Student: The target is shikimate kinase from Nitrososphaerota: MANVITGNPGVGKHSITKKIAKKLEIEIIDINKIVIETGLFEKKAESLDVNINELKKIMAKRIPRNSIIVGHLAPHIIPKKQVETAIVLRKNPYELALIYKKRKYSNQKQLDNLGSEILGIVSYDTIRKFGRDKTFEINVSSRSTSSTIKKIISVFNRKSRGDIIDWLSLVGERNDLNKFFSH

The starting design is a 92-residue minibinder: MLTEEDKAFIEELKAFLDRVEKGEKVDQKEGVDLYKRFLKLMKREPEALEKVFDVAKGKQLFYTVFGGDPAAYGRSYRADKKNPWYRLDLDD

Computed backbone of the complex, before any changes:
């Protein structure tokens, strides 16, 4: 059985995955590397467009036992039956906004990814794919990498159920909905 | 297992999303409340909810309430249900 780590840009999913895989001595299946290697994409200004059906076929052939799969598109391409645990890394949208500004994302790309995080889109898609009992959220905001890794491993071992995260309430309570959502 | 309270919420949700689909301008704070309750129900009873509610269509309509383009939230700008293309961001 394999495990999944997913999350929006800015949560550090690849750096966290590398450290966990080293600690546990398991193979990483990096969706980004596979997309690049296969060339099954169309390049856009700030992203790639990827054909999900073709990527699903490739992923079906590339998931060894005791591997960790990383990528933001994991819930759309990884077979349900091969996953024991899916971790959705979550980050405070105010912290993400600073990261996206430093990365010089366009305004539209910043709002798109902040909206995705606030609305919990990746978490929702992950639950739909792998099920409520296999999907756990972990808040990486204001937490050391070591603490985050310990919590992920405790979730893999079912010693923790992860975190409860509600960014929409946070943003709404600060009267900041118009900052992240516009018409 | 859906309670009677859940069923009443689903009818409220359907009515709201019907207004959205018809192009009515809706209150964003109402949309926030309904989305939070929808997400909570989806996390608790995903299979039961899917039997009585088109979850995929509901999500799509909610994205428009928040000013979203489906591609903007990690969805394909090529909305072919049988051959979807998704936006991939390589950044960590």
């Amino acid at each position: 059985m394999a495990n999944v780590i997913t999350g929006n840009p800015g949560v550090g999913k690849h750096s966290i995955t590398k450290k966990i895989a080293k600690k546990l001595e398991i193979e990483i299946i990096d969706i980004n590397k596979i997309v690049i290697e296969t060339g099954l994409f169309e390049k856009k200004a700030e992203s790639l467009d990827v054909n999900i059906n073709e990527l699903k076929k490739i992923m079906a052939k590339r998931i060894p036992r005791n591997s960790i799969i990383v990528g933001h598109l994991a819930p759309h391409i990884i077979p349900k039956k091969q996953v024991e645990t899916a971790i959705v890394l979550r980050k405070n949208p105010y912290e993400l906004a600073l990261i996206y500004k430093k990365r010089k994302y366009s305004n539209q790309k910043q709002l798109d990814n902040l909206g995705s995080e606030i609305l919990g889109i990746v978490s929702y898609d992950t639950i739909r794919k792998f099920g409520r009992d296999k999907t756990f959220e972990i808040n990486v905001s204001s937490r050391s990498t070591s603490s985050t890794i310990k919590k992920i491993i405790s979730v893999f071992n079912r010693k923790s159920r992860g975190d409860i995260i509600d960014w929409l309430s946070l943003v709404g309570e600060r009267n900041d909905l118009n900052k992240f959502f516009s018409h | 297992m859906l309670t009677e309270e859940d069923k009443a919420f689903i009818e409220e949700l359907k009515a709201f999303l019907d207004r959205v689909e018809k192009g009515e301008k809706v209150d964003q704070k109402e949309g926030v409340d309904l989305y939070k309750r929808f997400l909570k129900l989806m996390k608790r009873e995903p299979e039961a909810l899917e039997k009585v509610f088109d979850v995929a269509k509901g999500k799509q309509l909610f994205y428009t309430v928040f000013g979203g383009d489906p591609a903007a939230y990690g969805r394909s700008y090529r909305a072919d249900k049988k051959n979807p293309w998704y936006r991939l961001d390589l950044d960590d």

Where do they meet?

Tutor: Binder helices cover the target's L119, I121, Y124 and L168, a largely nonpolar patch edged with charges. A binder strand pairs with target residues 48 to 52, and the binder's acidic tail reaches the target loop around G12. All structures and binding effects here are computed, not measured. Each trial mutates the template, meaning the best binder so far, and is compared with it.

Student: Does N83D disrupt the binder's association with the target?

Tutor: No, predicted association is about the same, so the template stays. Both asparagine and aspartate in this loop only graze the target's N51 and N53, which probably leaves the added charge little to do.

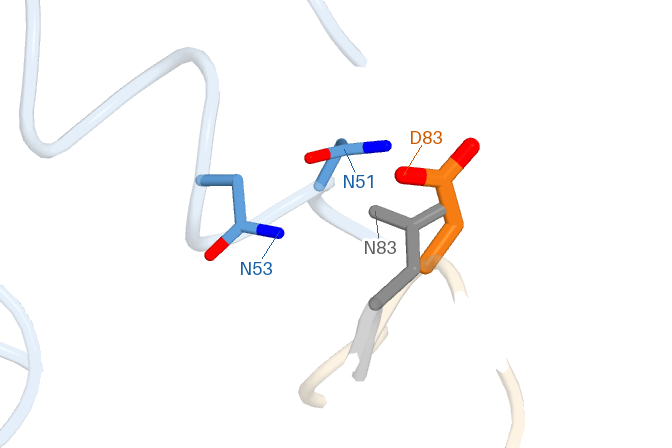
N83D near target N51 and N53, with the old side chain gray, the new one orange and target residues blue. These views use one predicted model apiece and draw its polar contacts as dashes; some don't hold up in repeat predictions, and the text doesn't count them.

Student: Is K36F a gain or a loss for binding?

Tutor: A predicted loss. K36, in binder helix 2, forms a salt bridge with target D166, hydrogen-bonds to S169 and touches L168. Phenylalanine can make neither polar link, and its placement is uncertain.

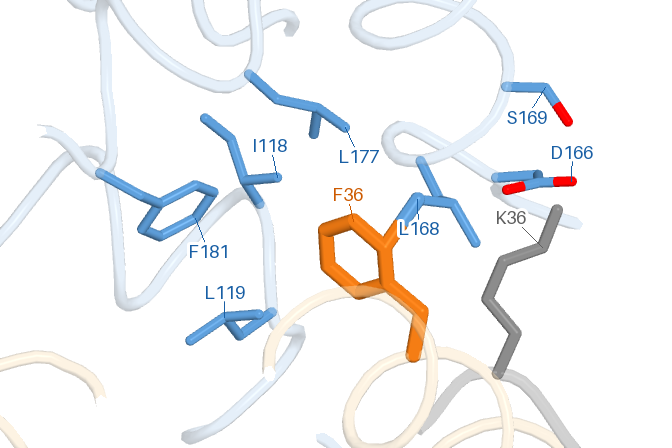
K36F with target D166, L168 and S169.

Student: Does binding get worse or better with S76Q/Y86F?

Tutor: Better, by prediction, and this becomes the template. In helix 5, S76 has no steady partner, whereas glutamine reaches target D112 and hydrogen-bonds to N113. On the strand, F86 keeps tyrosine's backbone bond to target V50 and its packing against I52, L73 and H76. Neither mutation can be credited alone.

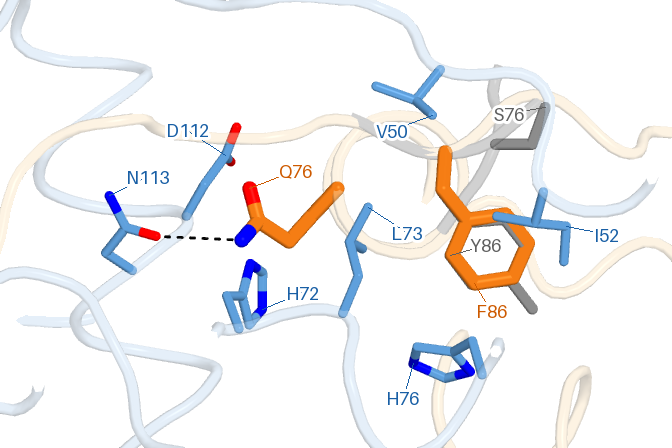
S76Q/Y86F with target I52, L73, H76, D112 and N113.

Student: Could F66T give the binder a tighter hold?

Tutor: No, the modelled hold is looser. From helix 4, F66 spans the target's L119, L168, L177 and F181. Threonine reaches only F181, so it is probably too small to cover this hydrophobic cluster.

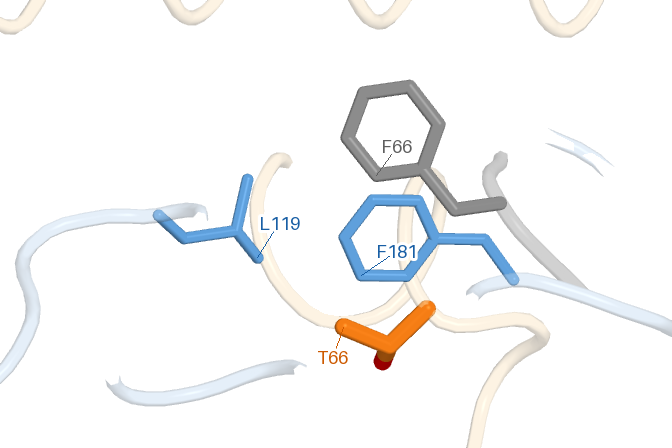
F66T with target L119 and F181.

Student: Does Y35L disrupt association?

Tutor: Yes, severely, in the prediction. Both residues lie against target L119 and L168 from helix 2, but only tyrosine hydrogen-bonds to the L119 backbone. Nonpolar contact alone seems insufficient here.

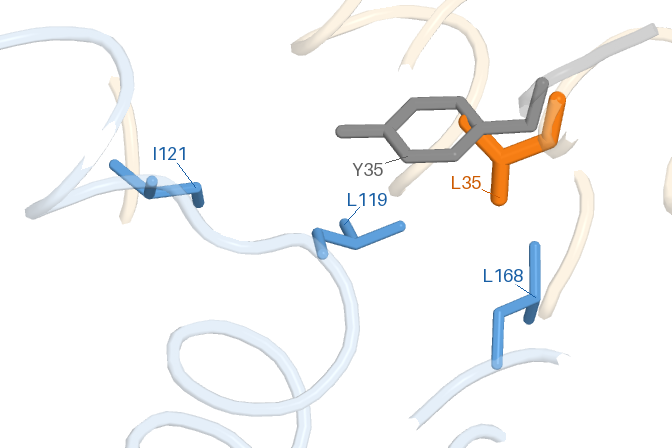
Y35L with target L119, I121 and L168.

Student: Is D69F a gain or a loss?

Tutor: Seemingly a loss, as computed. In its binder loop, D69 rests against target H183, while phenylalanine merely brushes D112. The ring apparently finds nowhere to bury itself.

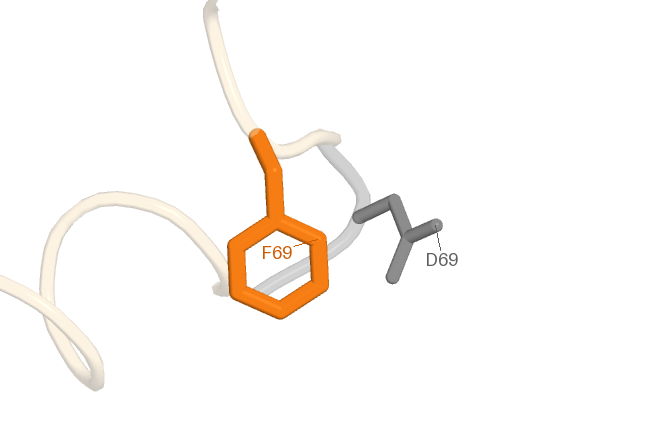
D69F, with no target residue near enough to draw.

Student: Is binding worse or better with V32L?

Tutor: Far worse, the prediction says. Either side chain touches target L168 from helix 2, so the local contact doesn't explain it. Elsewhere, binder E47 loses its salt bridge to target R128; perhaps the longer leucine disturbs how the helices sit.

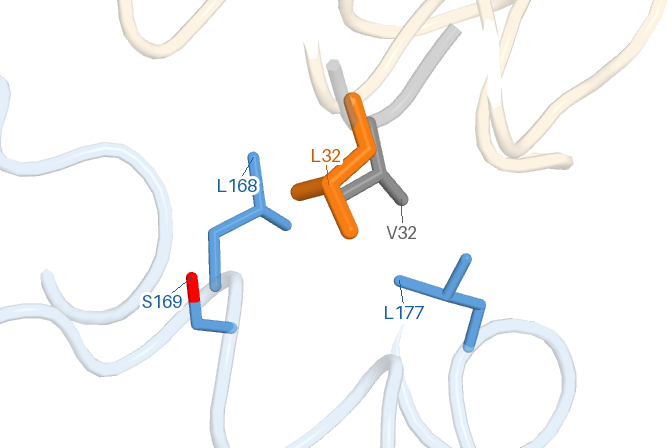
V32L with target L168, S169 and L177.

Student: Could M42Q/D92N tighten the hold?

Tutor: No, a far looser hold is expected. Binder position 42, in helix 2, still meets target Y124. At the tail, asparagine loses hydrogen bonds to target G10, V11 and the H14 side chain. A loop rich in backbone NH groups plausibly prefers aspartate's negative charge, though either mutation could be responsible.

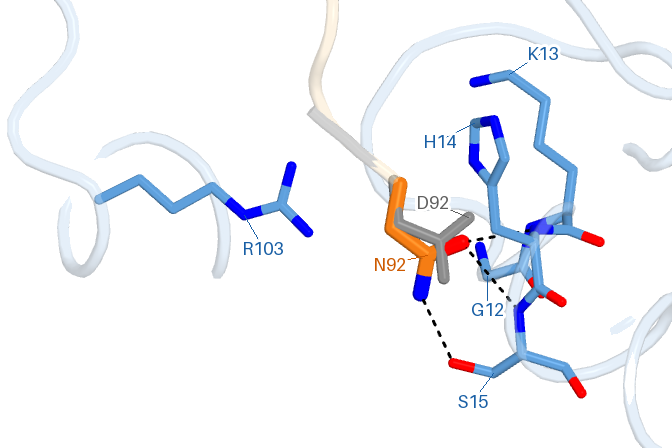
D92N with target G12, K13, H14 and S15.

Student: Does K43E disrupt association?

Tutor: Yes, predicted association suffers greatly. K43, in helix 2, forms a salt bridge with target E137 and a hydrogen bond with S123. Glutamate touches target I127 and R132 but loses both links, and E137 may repel it.

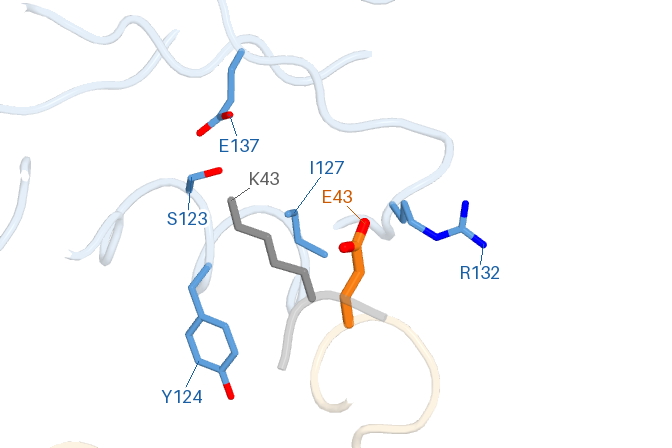
K43E with target S123, I127, R132 and E137.

Student: Would you call Y77R/P84S a gain or a loss?

Tutor: A computed loss. Both are loop positions. Y77 lies against target S116 and I121 and hydrogen-bonds to S116; arginine trades that for a salt bridge with D49. S84 keeps proline's backbone bond to target I52 and adds one to N53, but leaves N51. The lost packing may outweigh the new polar links, with each mutation's share unknown.

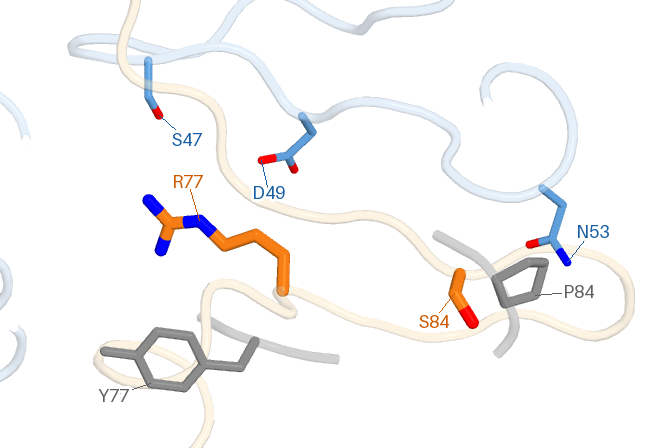
Y77R/P84S with target S47, D49 and N53.

Student: Does W85R make binding worse or better?

Tutor: Far better, as modelled, making this the template. On the strand, tryptophan lies across target E42, D49, V50 and N51. Arginine forms salt bridges with both E42 and D49 and hydrogen-bonds to the D49 backbone. This acidic surface appears to suit it better than a bulky ring.

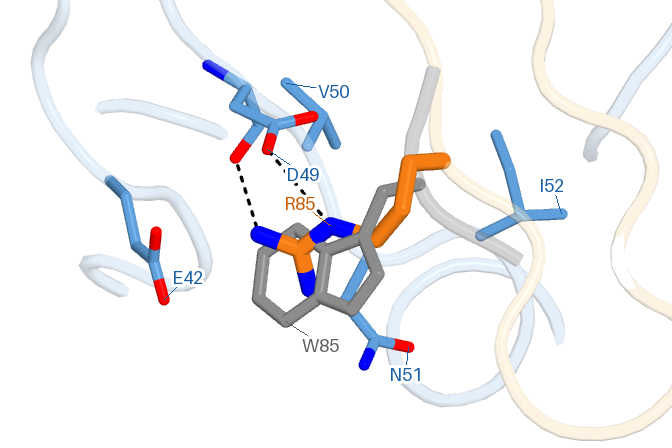
W85R with target E42, D49 and N51.

Student: Could Y77I/R85V give a tighter hold?

Tutor: No, the predicted hold stays similar, and the template is kept. Binder position 77 touches target H76 either way. V85 touches target D49 without either salt bridge. So shedding tryptophan may have mattered more than adding charge, or I77 may compensate.

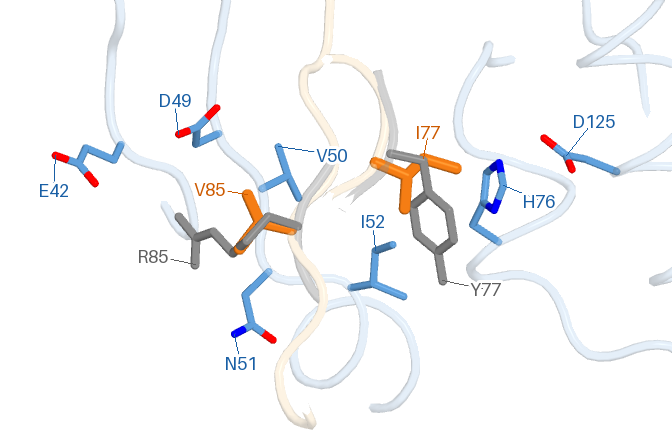
Y77I/R85V with target E42, D49 and H76.

Student: Does G67H disrupt association?

Tutor: Yes, computed association weakens. This loop glycine only skims target F181 and S182, while histidine settles against F181. But binder K36 loses its bridge to target D166, and binder Y35 leaves target L168, suggesting that bulk here unsettles helix 2.

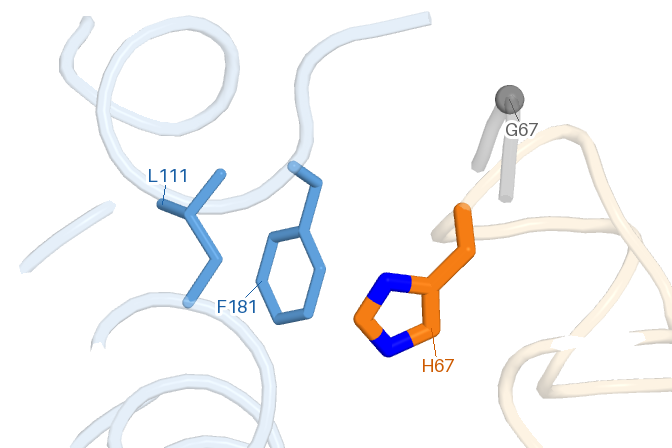
G67H with target L111 and F181.

Student: Is M42K/D91Q a gain or a loss?

Tutor: A large predicted loss. Lysine gives up methionine's contact with target Y124, and Q91, in the tail, touches target Y105 without aspartate's hydrogen bond. The whole binder shifts, and its Y35 loses the bond to target L119. The two mutations' effects can't be separated.

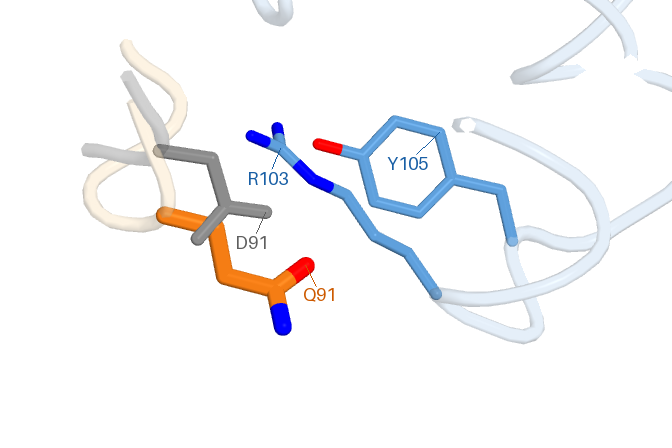
D91Q with target R103 and Y105.

Student: Does binding get worse or better with R75Y?

Tutor: Far worse, by prediction. R75, in helix 5, rests on target Q108 and forms a salt bridge with D112. Tyrosine instead hydrogen-bonds to target N8 and meets P9, H72 and L73. Those new contacts apparently fail to replace the charge pair.

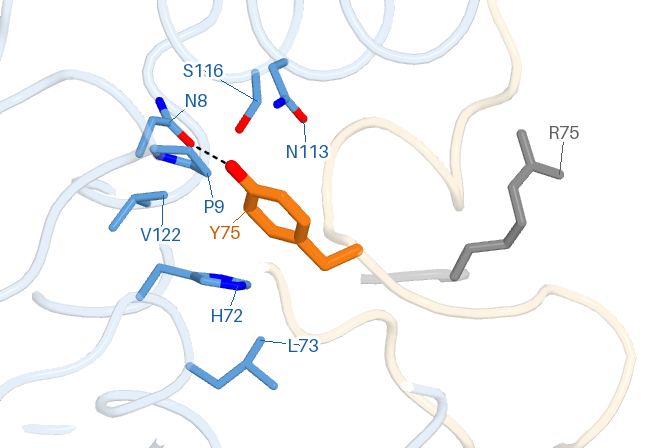
R75Y with target N8, P9, H72 and L73.

Student: Could R75M/L88S tighten the hold?

Tutor: No, the modelled hold is far looser. M75 has no steady contact, so the bridge to target D112 is gone. On the strand, S88 keeps the backbone pairing with target L48 and touches L73, but loses leucine's contacts with V35 and V50. Both losses may contribute.

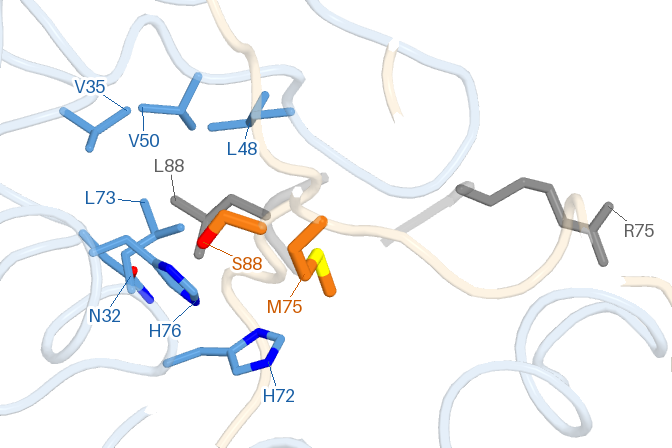
R75M/L88S with target V35, L48, V50 and L73.

Student: Does K59F disrupt association?

Tutor: No, association is predicted to improve, and this becomes the template. From helix 4, both residues lie against target I121 and Y124, but an aromatic ring probably suits that surface better than a charged chain. Nearby, binder Y63 gains a hydrogen bond to the backbone of target D112.

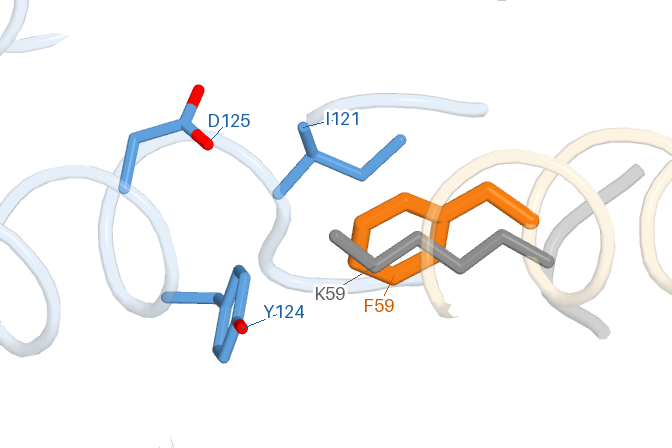
K59F with target I121, Y124 and D125.

Student: Which design ranks best overall?

Tutor: The one carrying K59F/S76Q/W85R/Y86F, predicted to bind far better than the start: MLTEEDKAFIEELKAFLDRVEKGEKVDQKEGVDLYKRFLKLMKREPEALEKVFDVAKGFQLFYTVFGGDPAAYGRQYRADKKNPRFRLDLDD

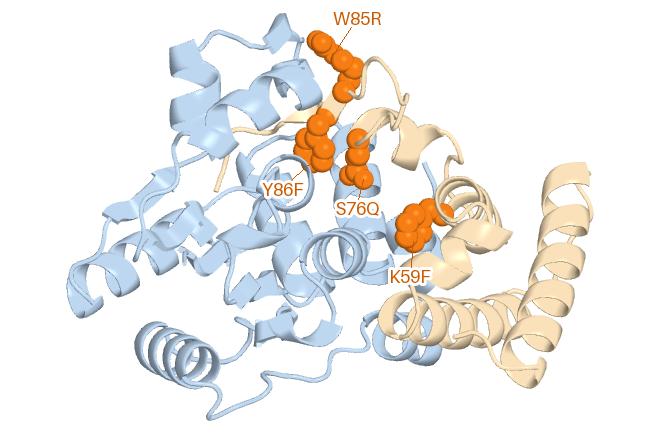
The final complex, with the target pale blue, the binder pale orange and side chains that differ from the start as orange spheres.

Student: What does this target want from a binder?

Tutor: The predictions favor aromatic binder residues over the nonpolar patch: F59, F66 and Y35, whose hydroxyl reaches the target backbone. Beside them, position 32 prefers valine to leucine. Around the edge, they favor positive charges at binder 36, 43 and 75, facing target D166, E137 and D112 respectively.

The favored binder strand pairs with the target's backbone, packs F86 and L88 against nonpolar residues, and has arginine rather than tryptophan at 85, although valine does about as well alongside I77. Keeping binder M42 and the tail's D91 and D92 also looks preferable, but as with L88, that evidence comes only from paired mutations.

The predictions disfavor shrinking the binder's rings at 35 and 66, adding bulk to its loop at 67 or 69, reversing its charge at 43, and swapping its salt bridges at 36 or 75 for aromatic side chains.